A helical surface crowded with charged and polar side chains is hard to bind, because a partner must cover its scattered hydrophobic groups while replacing the hydrogen bonds that water supplies. Here that surface belongs to a histidine-containing phosphotransfer (HPt) domain-containing protein from Desulfonatronum thiosulfatophilum, and the binder is a 126-residue nanobody. All structures and outcomes are computed predictions, not measurements.

Target sequence: MAPNLLENTQTDQAVSAVFDREGLLRRLMGDEEMVFSIMDMFLKTAAERISELNTRFEKNDMPAIWNEAHAIKGSALNAGFSAIAEVGVRLEQAAKEQDVAHISNLLIELERQYNLAQRFHRQQ

Starting nanobody: QVQLVESGGGLVQAGGSLRLSCAVSGRTSSISQVGWFRQAPGKEREFVAGIVWITDRTYVADSAKGRFTISRDNAKNSVYLQMDSLKPEDTALYYCAASEYIRIALMKSPSVYDYWGQGTQVTVSS

The predicted pose of the binder on its target:
């Protein structure tokens, strides 16, 4: 029995993965069309939330920034986009601290991660 | 390659309206964001309005809010700038620009746009 080898080692060392397409594919029993649809839906929704994040940042609306970051984090984790989710976590914290400069840099990074994910999705 | 062609500029009296068009051709599916910029003689290029392609979310500079509207027609791969209540201060060469990436945080910066049109002149007389 080796459940601790696979589960603990892979989980602990998978920090900062760009996104886990293979994990999503396995959860969906190899259904490539479903994987594509889930990724497509997530990316469209994320673009709308990123747009809203930028709007709320211009208005200095920290609670709204936190709410949008929280939503992106949750949906990104569900769809296997762990790098996007990690930026969401950092945005939540920066919003709590009202760290305007940090939020600005994190929004640039969020958009960079989104653009990487979108490019890979388009090439499939 | 993406190509942008602006049209619709011209001479108009103050208080009048113009509608600028930006026709986008080539690899249009790679475009994520389009912006309108303007440049008056002796001045730097400044942001006027922008639109995020996939969401249709729009952004308008403070100097143009309430007067200018950006929109697009997906079927024609075109972006429009409707300019109402024009003022002599709006006189400028108007450019459309496109990026393959969403750059909302830096949308007002010309440096994040990959493709530029040649511009269309708008002249507003007193």
């Amino acid at each position: 029995m080796a459940p601790n080898l696979l589960e603990n080692t892979q989980t602990d060392q998978a920090v900062s993965a760009v996104f886990d397409r293979e994990g999503l594919l396995r959860r969906l029993m190899g259904d490539e069309e479903m994987v594509f649809s889930i990724m497509d839906m997530f990316l469209k929704t994320a673009a709308e939330r990123i747009s809203e994040l930028n709007t709320r940042f211009e208005k200095n609306d920290m609670p709204a920034i936190w709410n949008e970051a929280h939503a992106i984090k949750g949906s990104a984790l569900n769809a296997g986009f762990s790098a996007i989710a990690e930026v969401g976590v950092r945005l939540e914290q920066a919003a709590k601290e009202q760290d305007v400069a940090h939020i600005s840099n994190l929004l640039i990074e969020l958009e960079r991660q989104y653009n990487l994910a979108q490019r890979f999705h388009r090439q499939q | 390659q993406v190509q942008l062609v602006e049209s619709g500029g011209g001479l108009v009296q103050a208080g009048g309206s113009l509608r600028l068009s930006c026709a986008v051709s080539g690899r249009t599916s790679s475009i994520s964001q389009v912006g309108w910029f303007r440049q008056a003689p002796g001045k730097e290029r400044e942001f006027v309005a922008g639109i995020v392609w996939i969401t249709d979310r729009t952004y308008v500079a403070d100097s143009a809010k309430g007067r200018f509207t950006i929109s697009r027609d997906n079927a024609k791969n075109s972006v429009y700038l409707q300019m109402d209540s024009l003022k002599p201060e709006d006189t400028a060469l108007y450019y459309c620009a496109a990026s393959e990436y969403i750059r909302i945080a830096l949308m007002k910066s010309p440096s994040v746009y990959d493709y530029w049109g040649q511009g269309t002149q708008v002249t507003v007389s007193s």

Numbering runs sequentially along each chain, not by an antibody scheme. Each variant is made from, and compared with, the incumbent, meaning the best design so far.

What does L106R do in the nanobody's CDR3 loop? Leu106 has no assignable contacts, since the starting design cannot be placed reliably on the target.

Result: The variant is expected to be a much stronger binder and becomes the incumbent. A defined complex appears, with Arg106 resting against target Ile108. Arginine may suit this spot because its aliphatic stem can cover the isoleucine while its charged tip stays hydrated.

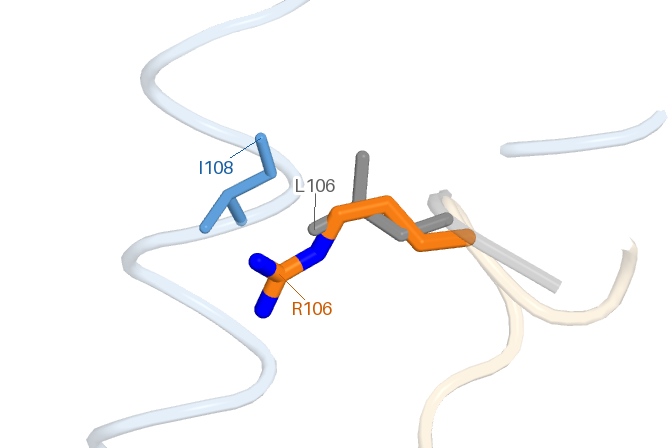
L106R is shown with target Ile108, the old side chain in gray, the new one in orange and the target in blue. These views use one predicted model apiece and draw its polar contacts as dashes; the description keeps to bonds found in a majority of the models.

How does I104L fare? In CDR3, Ile104 lies against target Ser51 and Asn54 and makes a backbone hydrogen bond to target Glu111.

Result: A much weaker binder is expected, and Ile104 stays. The nanobody no longer docks convincingly. Since the two residues are isomers, the fit probably depends on isoleucine's branching near the backbone.

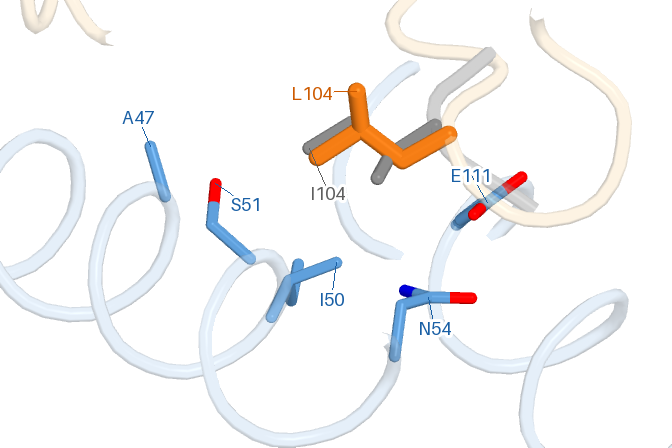
I104L is shown with target Ala47, Ile50, Ser51, Asn54 and Glu111.

What follows from R103L, at a CDR3 position where arginine only grazes target Glu111?

Result: This variant is expected to be a far weaker binder and is dropped. It has no dependable placement. The old contact hardly explains so large an effect, though leucine might alter the loop's shape.

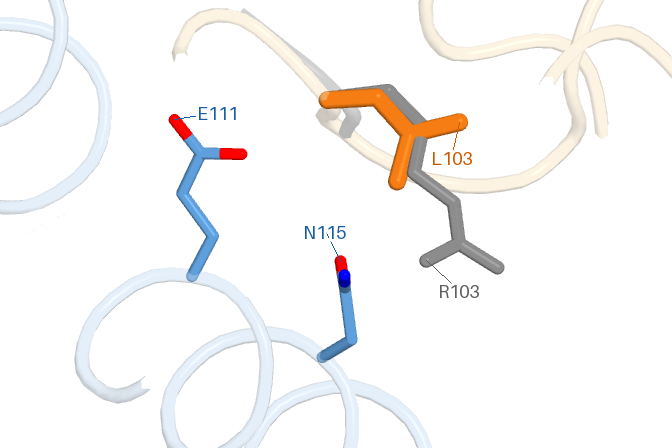
R103L appears with target Glu111 and Asn115.

What happens with I102W/A105N in CDR3? Ile102 touches target Ile50 and Tyr114 and has a backbone hydrogen bond to target Asn115, while Ala105 has one to target Glu111.

Result: The pair is expected to make a much weaker binder, so neither substitution is kept. No credible complex emerges. Tryptophan may be too bulky here, but its effect cannot be separated from the asparagine's.

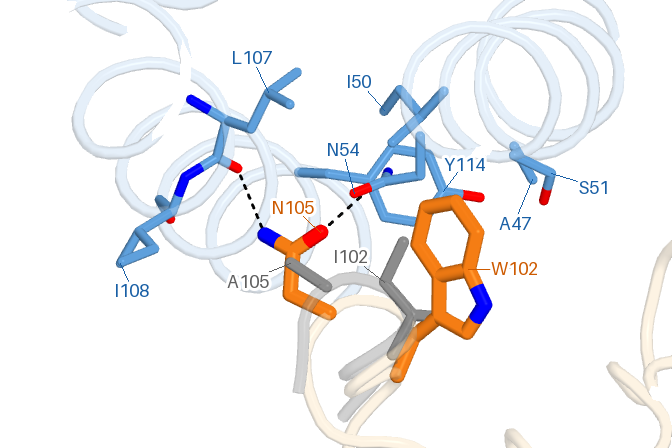
I102W/A105N is drawn with target residues including Ile50, Asn54, Ile108 and Tyr114.

How does S32F in CDR1 compare? Ser32 hydrogen-bonds to target Arg122.

Result: The expectation is a far weaker binder, and serine remains. The binding orientation becomes uncertain. A phenyl ring cannot replace a hydroxyl as a hydrogen-bond partner, and its bulk may also disturb the neighbouring loops.

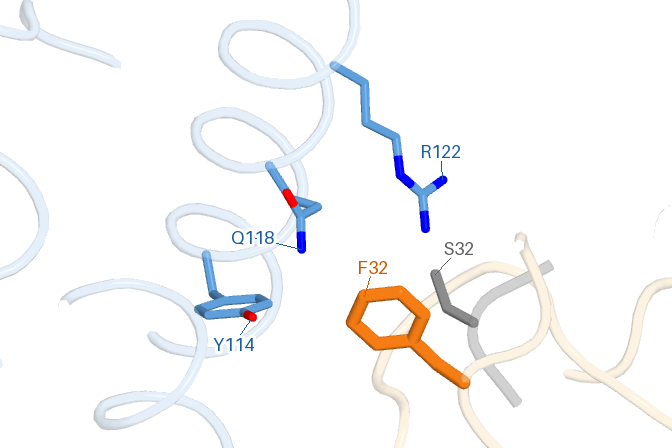
S32F is shown with target Tyr114, Gln118 and Arg122.

What does an aromatic ring do in R103F? The incumbent's Arg103 makes just its marginal contact with target Glu111.

Result: Phenylalanine is expected to give a much weaker binder and is discarded. As with leucine, no reliable complex forms, suggesting that large hydrophobic groups do not suit this loop position.

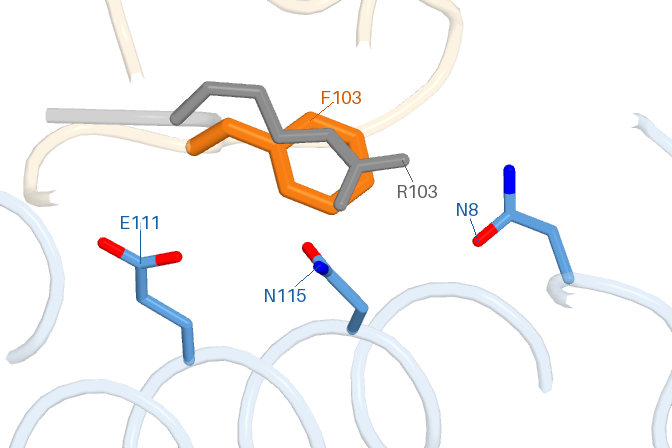
R103F appears with target Asn8, Glu111 and Asn115.

What is the effect of S29M in CDR1, where Ser29 brushes target Arg122?

Result: The variant is expected to bind about as well as the incumbent, which stays. Met29 makes the same glancing contact, probably too peripheral for the longer side chain to be buried.

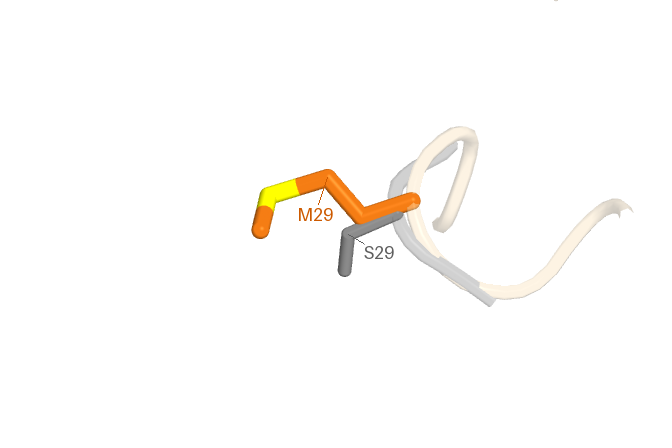
S29M is shown with no target residue near enough to draw.

And S29E, which puts a negative charge where the nanobody's serine skims target Arg122?

Result: A weaker binder is expected, so Ser29 is retained. Glu29 still scarcely reaches the arginine and forms no salt bridge. The contacts do not explain the decline.

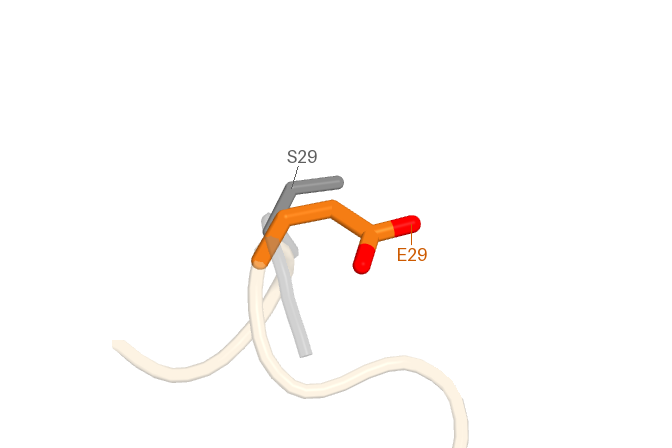
S29E is shown without target residues, none being close enough.

How does R103A turn out? It trims away most of the CDR3 arginine that lightly touches target Glu111.

Result: This is expected to be a weaker binder, and the incumbent stands. Ala103 keeps the faint contact, but nanobody Tyr101 loses a hydrogen bond to target Arg119. Position 103 may therefore act indirectly, through the arrangement of its neighbours.

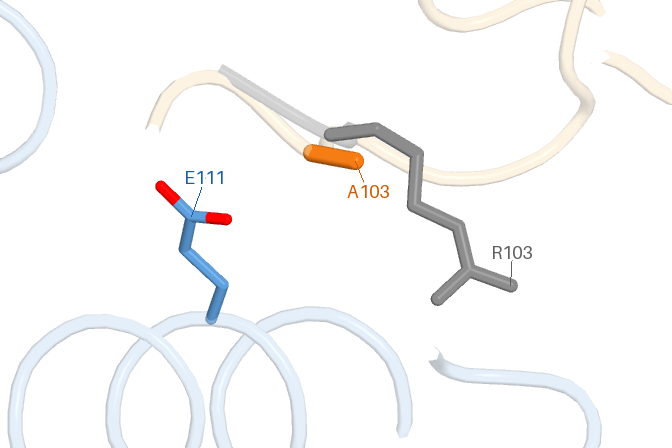
R103A is drawn with target Glu111.

What comes of A105R? The nanobody's Ala105 engages target Glu111 only through a backbone hydrogen bond.

Result: Expected binding is essentially unchanged, and the substitution is not adopted. Arg105 keeps that bond, hydrogen-bonds to target Asn54, forms a salt bridge with target Glu58, and lies along target Asn54, Phe57, Leu107, Ile108 and Glu111. However, nanobody Tyr59 and Tyr101 lose their respective hydrogen bonds to target Ser51 and Arg119, and nanobody Ile102 leaves target Ile50. The gains and losses appear to cancel.

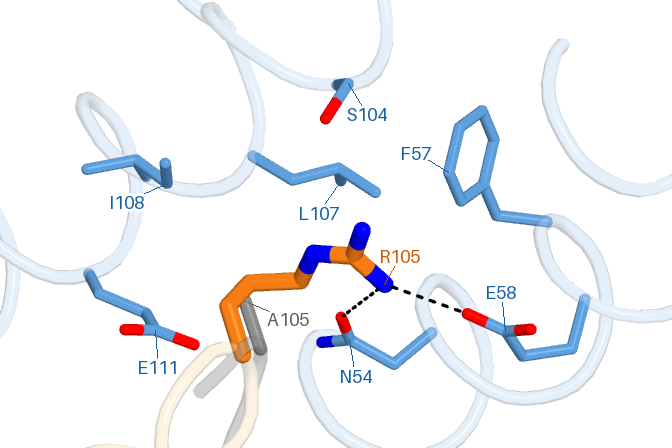
A105R is shown with target residues including Asn54, Phe57, Glu58 and Glu111.

How does S29L/T55K perform? Ser29 in CDR1 just reaches target Arg122, and Thr55 in CDR2 sits against target Ala47 and Glu48.

Result: The double variant is expected to be a far weaker binder and is set aside. It cannot be docked with confidence. Lysine might crowd the helix despite the favourable charge of target Glu48, but neither substitution is tested alone.

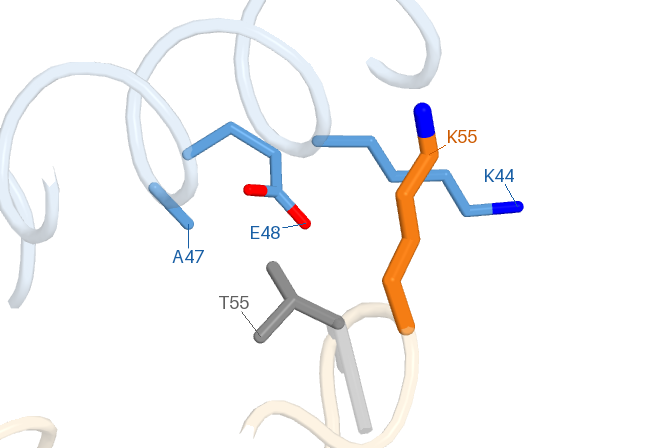
T55K is shown with target Lys44, Ala47 and Glu48, the variant superimposed on the earlier design's pose.

What does I102M change? The nanobody's Ile102 contacts target Ile50 and Tyr114, with a backbone hydrogen bond to target Asn115.

Result: Neither a stronger nor a weaker binder is expected, leaving the incumbent in place. Met102 preserves those interactions and adds target Ala47, while nanobody Arg57 gains contact with target Glu52. The hydrogen bonds from nanobody Tyr59 and Tyr101 disappear, perhaps offsetting the extra packing.

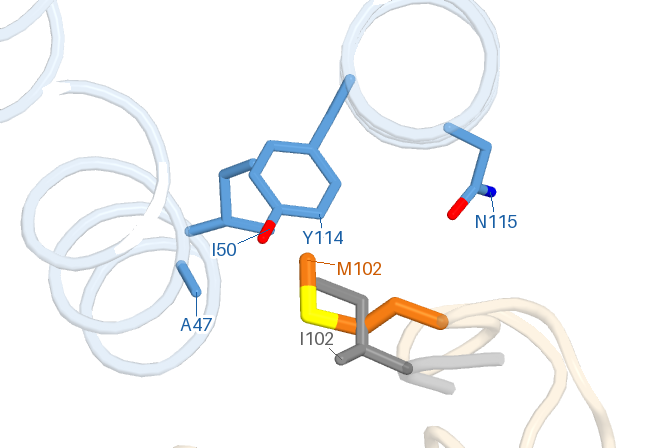
I102M appears with target Ala47, Ile50, Tyr114 and Asn115.

What about A105S, which adds a hydroxyl to the CDR3 alanine that has a backbone hydrogen bond to target Glu111?

Result: The variant is expected to be a stronger binder and takes over as incumbent, carrying A105S/L106R. Ser105 retains the backbone bond and adds a side-chain hydrogen bond to the same glutamate. A small donor seems able to reach the carboxylate without much disturbance to the loop.

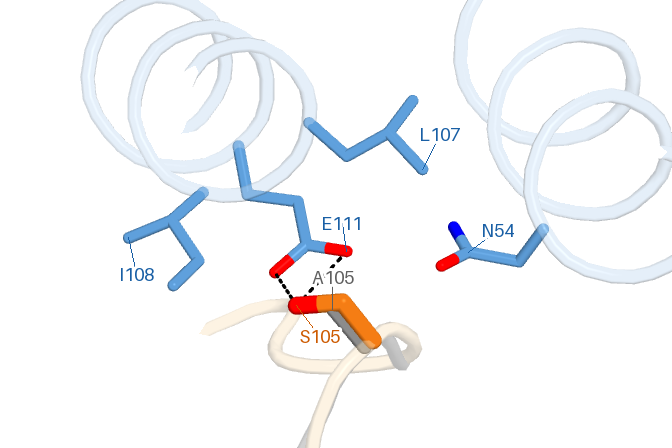
A105S is drawn with target Asn54, Leu107, Ile108 and Glu111.

How does Y101N fare in CDR3, where Tyr101 leans on target Asn115?

Result: It is expected to yield a weaker binder, so tyrosine stays. Asn101 still contacts that asparagine, but nanobody Arg57 loses a hydrogen bond to target Thr55. Removing the ring may subtly shift how the nanobody sits.

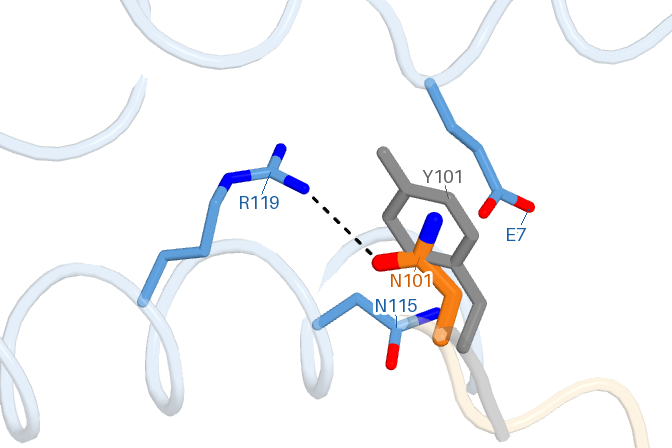
Y101N is shown with target Glu7, Asn115 and Arg119.

What does I102L/R103S do? In the incumbent, Ile102 touches target Tyr114 and has its backbone hydrogen bond to target Asn115, while Arg103 grazes target Glu111.

Result: A stronger binder is expected, and both substitutions join the incumbent. Leu102 keeps the backbone bond and contacts target Ala47, Ile50 and Tyr114. Ser103 hardly meets target Glu111, and nanobody Tyr59 loses its hydrogen bond to target Ser51. Fuller hydrophobic packing is a plausible reason, as is a small polar residue suiting the loop, but the credit belongs to the pair.

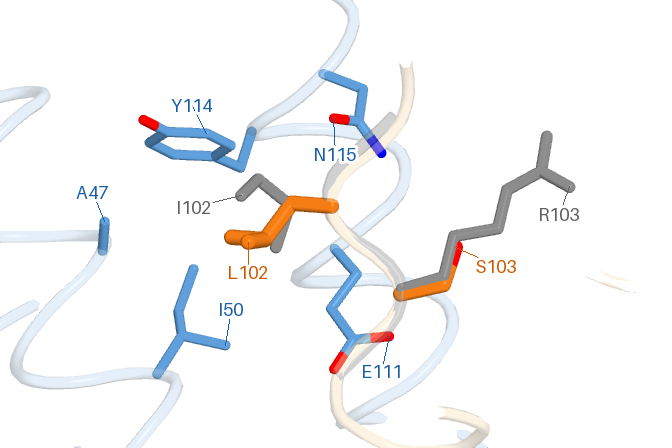
I102L/R103S appears with target Ala47, Ile50, Glu111, Tyr114 and Asn115.

What follows from S105N? The nanobody's Ser105 now makes backbone hydrogen bonds to target Asn54 and Glu111, plus its side-chain bond to the latter.

Result: Asparagine is expected to make a weaker binder, and serine is kept. Both bonds to target Glu111 survive, but the one to target Asn54 goes. Nanobody Arg106 also leaves target Ile108, although nanobody Ser30 gains a backbone hydrogen bond to target Arg122. Accommodating the amide may displace this stretch of CDR3.

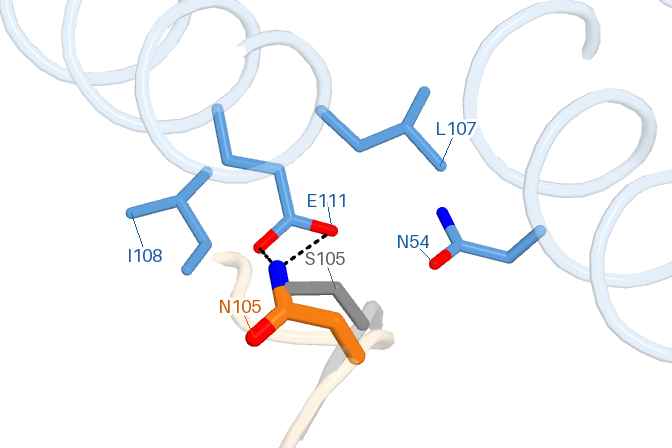
S105N is drawn with target Asn54, Leu107, Ile108 and Glu111.

How does Y101N behave with Leu102 and Ser103 beside it? The incumbent's Tyr101 still rests on target Asn115.

Result: This time the variant is expected to be a comparable binder, and the incumbent holds. Asn101 maintains the contact, while nanobody Arg106 parts from target Ile108. The ring's value apparently depends on its neighbours, and the lost contact seems dispensable here.

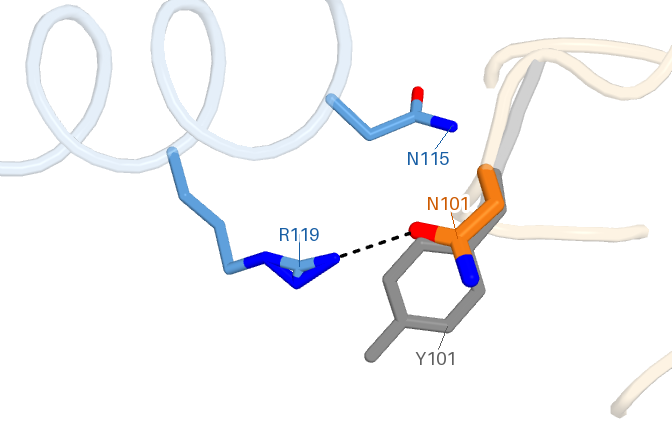
Y101N appears with target Asn115 and Arg119.

The best design overall carries I102L/R103S/A105S/L106R. It is expected to be a much stronger binder than the starting nanobody, and its interface is predicted with moderate confidence.

Final sequence: QVQLVESGGGLVQAGGSLRLSCAVSGRTSSISQVGWFRQAPGKEREFVAGIVWITDRTYVADSAKGRFTISRDNAKNSVYLQMDSLKPEDTALYYCAASEYLSISRMKSPSVYDYWGQGTQVTVSS

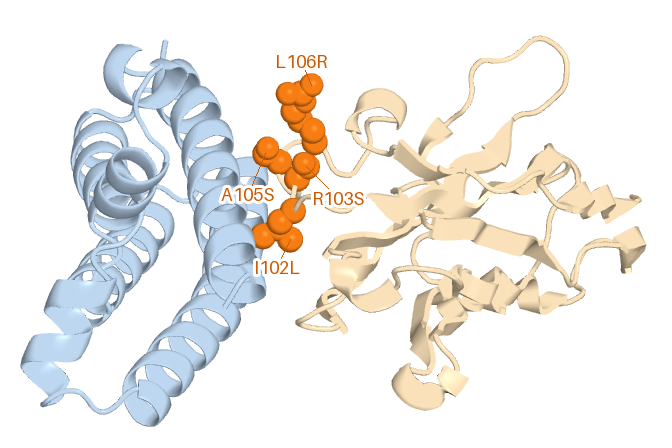
The final complex shows the target in pale blue and the nanobody in pale orange, with side chains that differ from the start as orange spheres.

Against this target, the predictions favor a CDR3 that combines closely fitted aliphatic side chains with backbone hydrogen bonds to target Asn54, Glu111 and Asn115. Nanobody position 102 suits a medium-sized hydrophobic residue against target Ala47, Ile50 and Tyr114, with leucine doing best when paired with Ser103. Position 104 calls for isoleucine against target Ile50, Ser51 and Asn54, position 105 for serine donating a hydrogen bond to target Glu111, and position 106 for arginine near target Ile108. Tyrosine is the safer choice at nanobody position 101, beside target Asn115.

CDR2 completes the modelled interface. Its Ile54 meets target Lys44, its Thr55 meets target Ala47 and Glu48, and its Arg57 forms salt bridges with target Glu48 and Glu52.

In the nanobody, the predictions disfavor leucine at 104 or 106, large hydrophobic residues and to a lesser degree alanine at 103, phenylalanine at 32, glutamate at 29, and asparagine in place of Ser105. I102W/A105N and S29L/T55K are disfavored as pairs. Longer side chains that gain contacts while costing others bring no predicted advantage.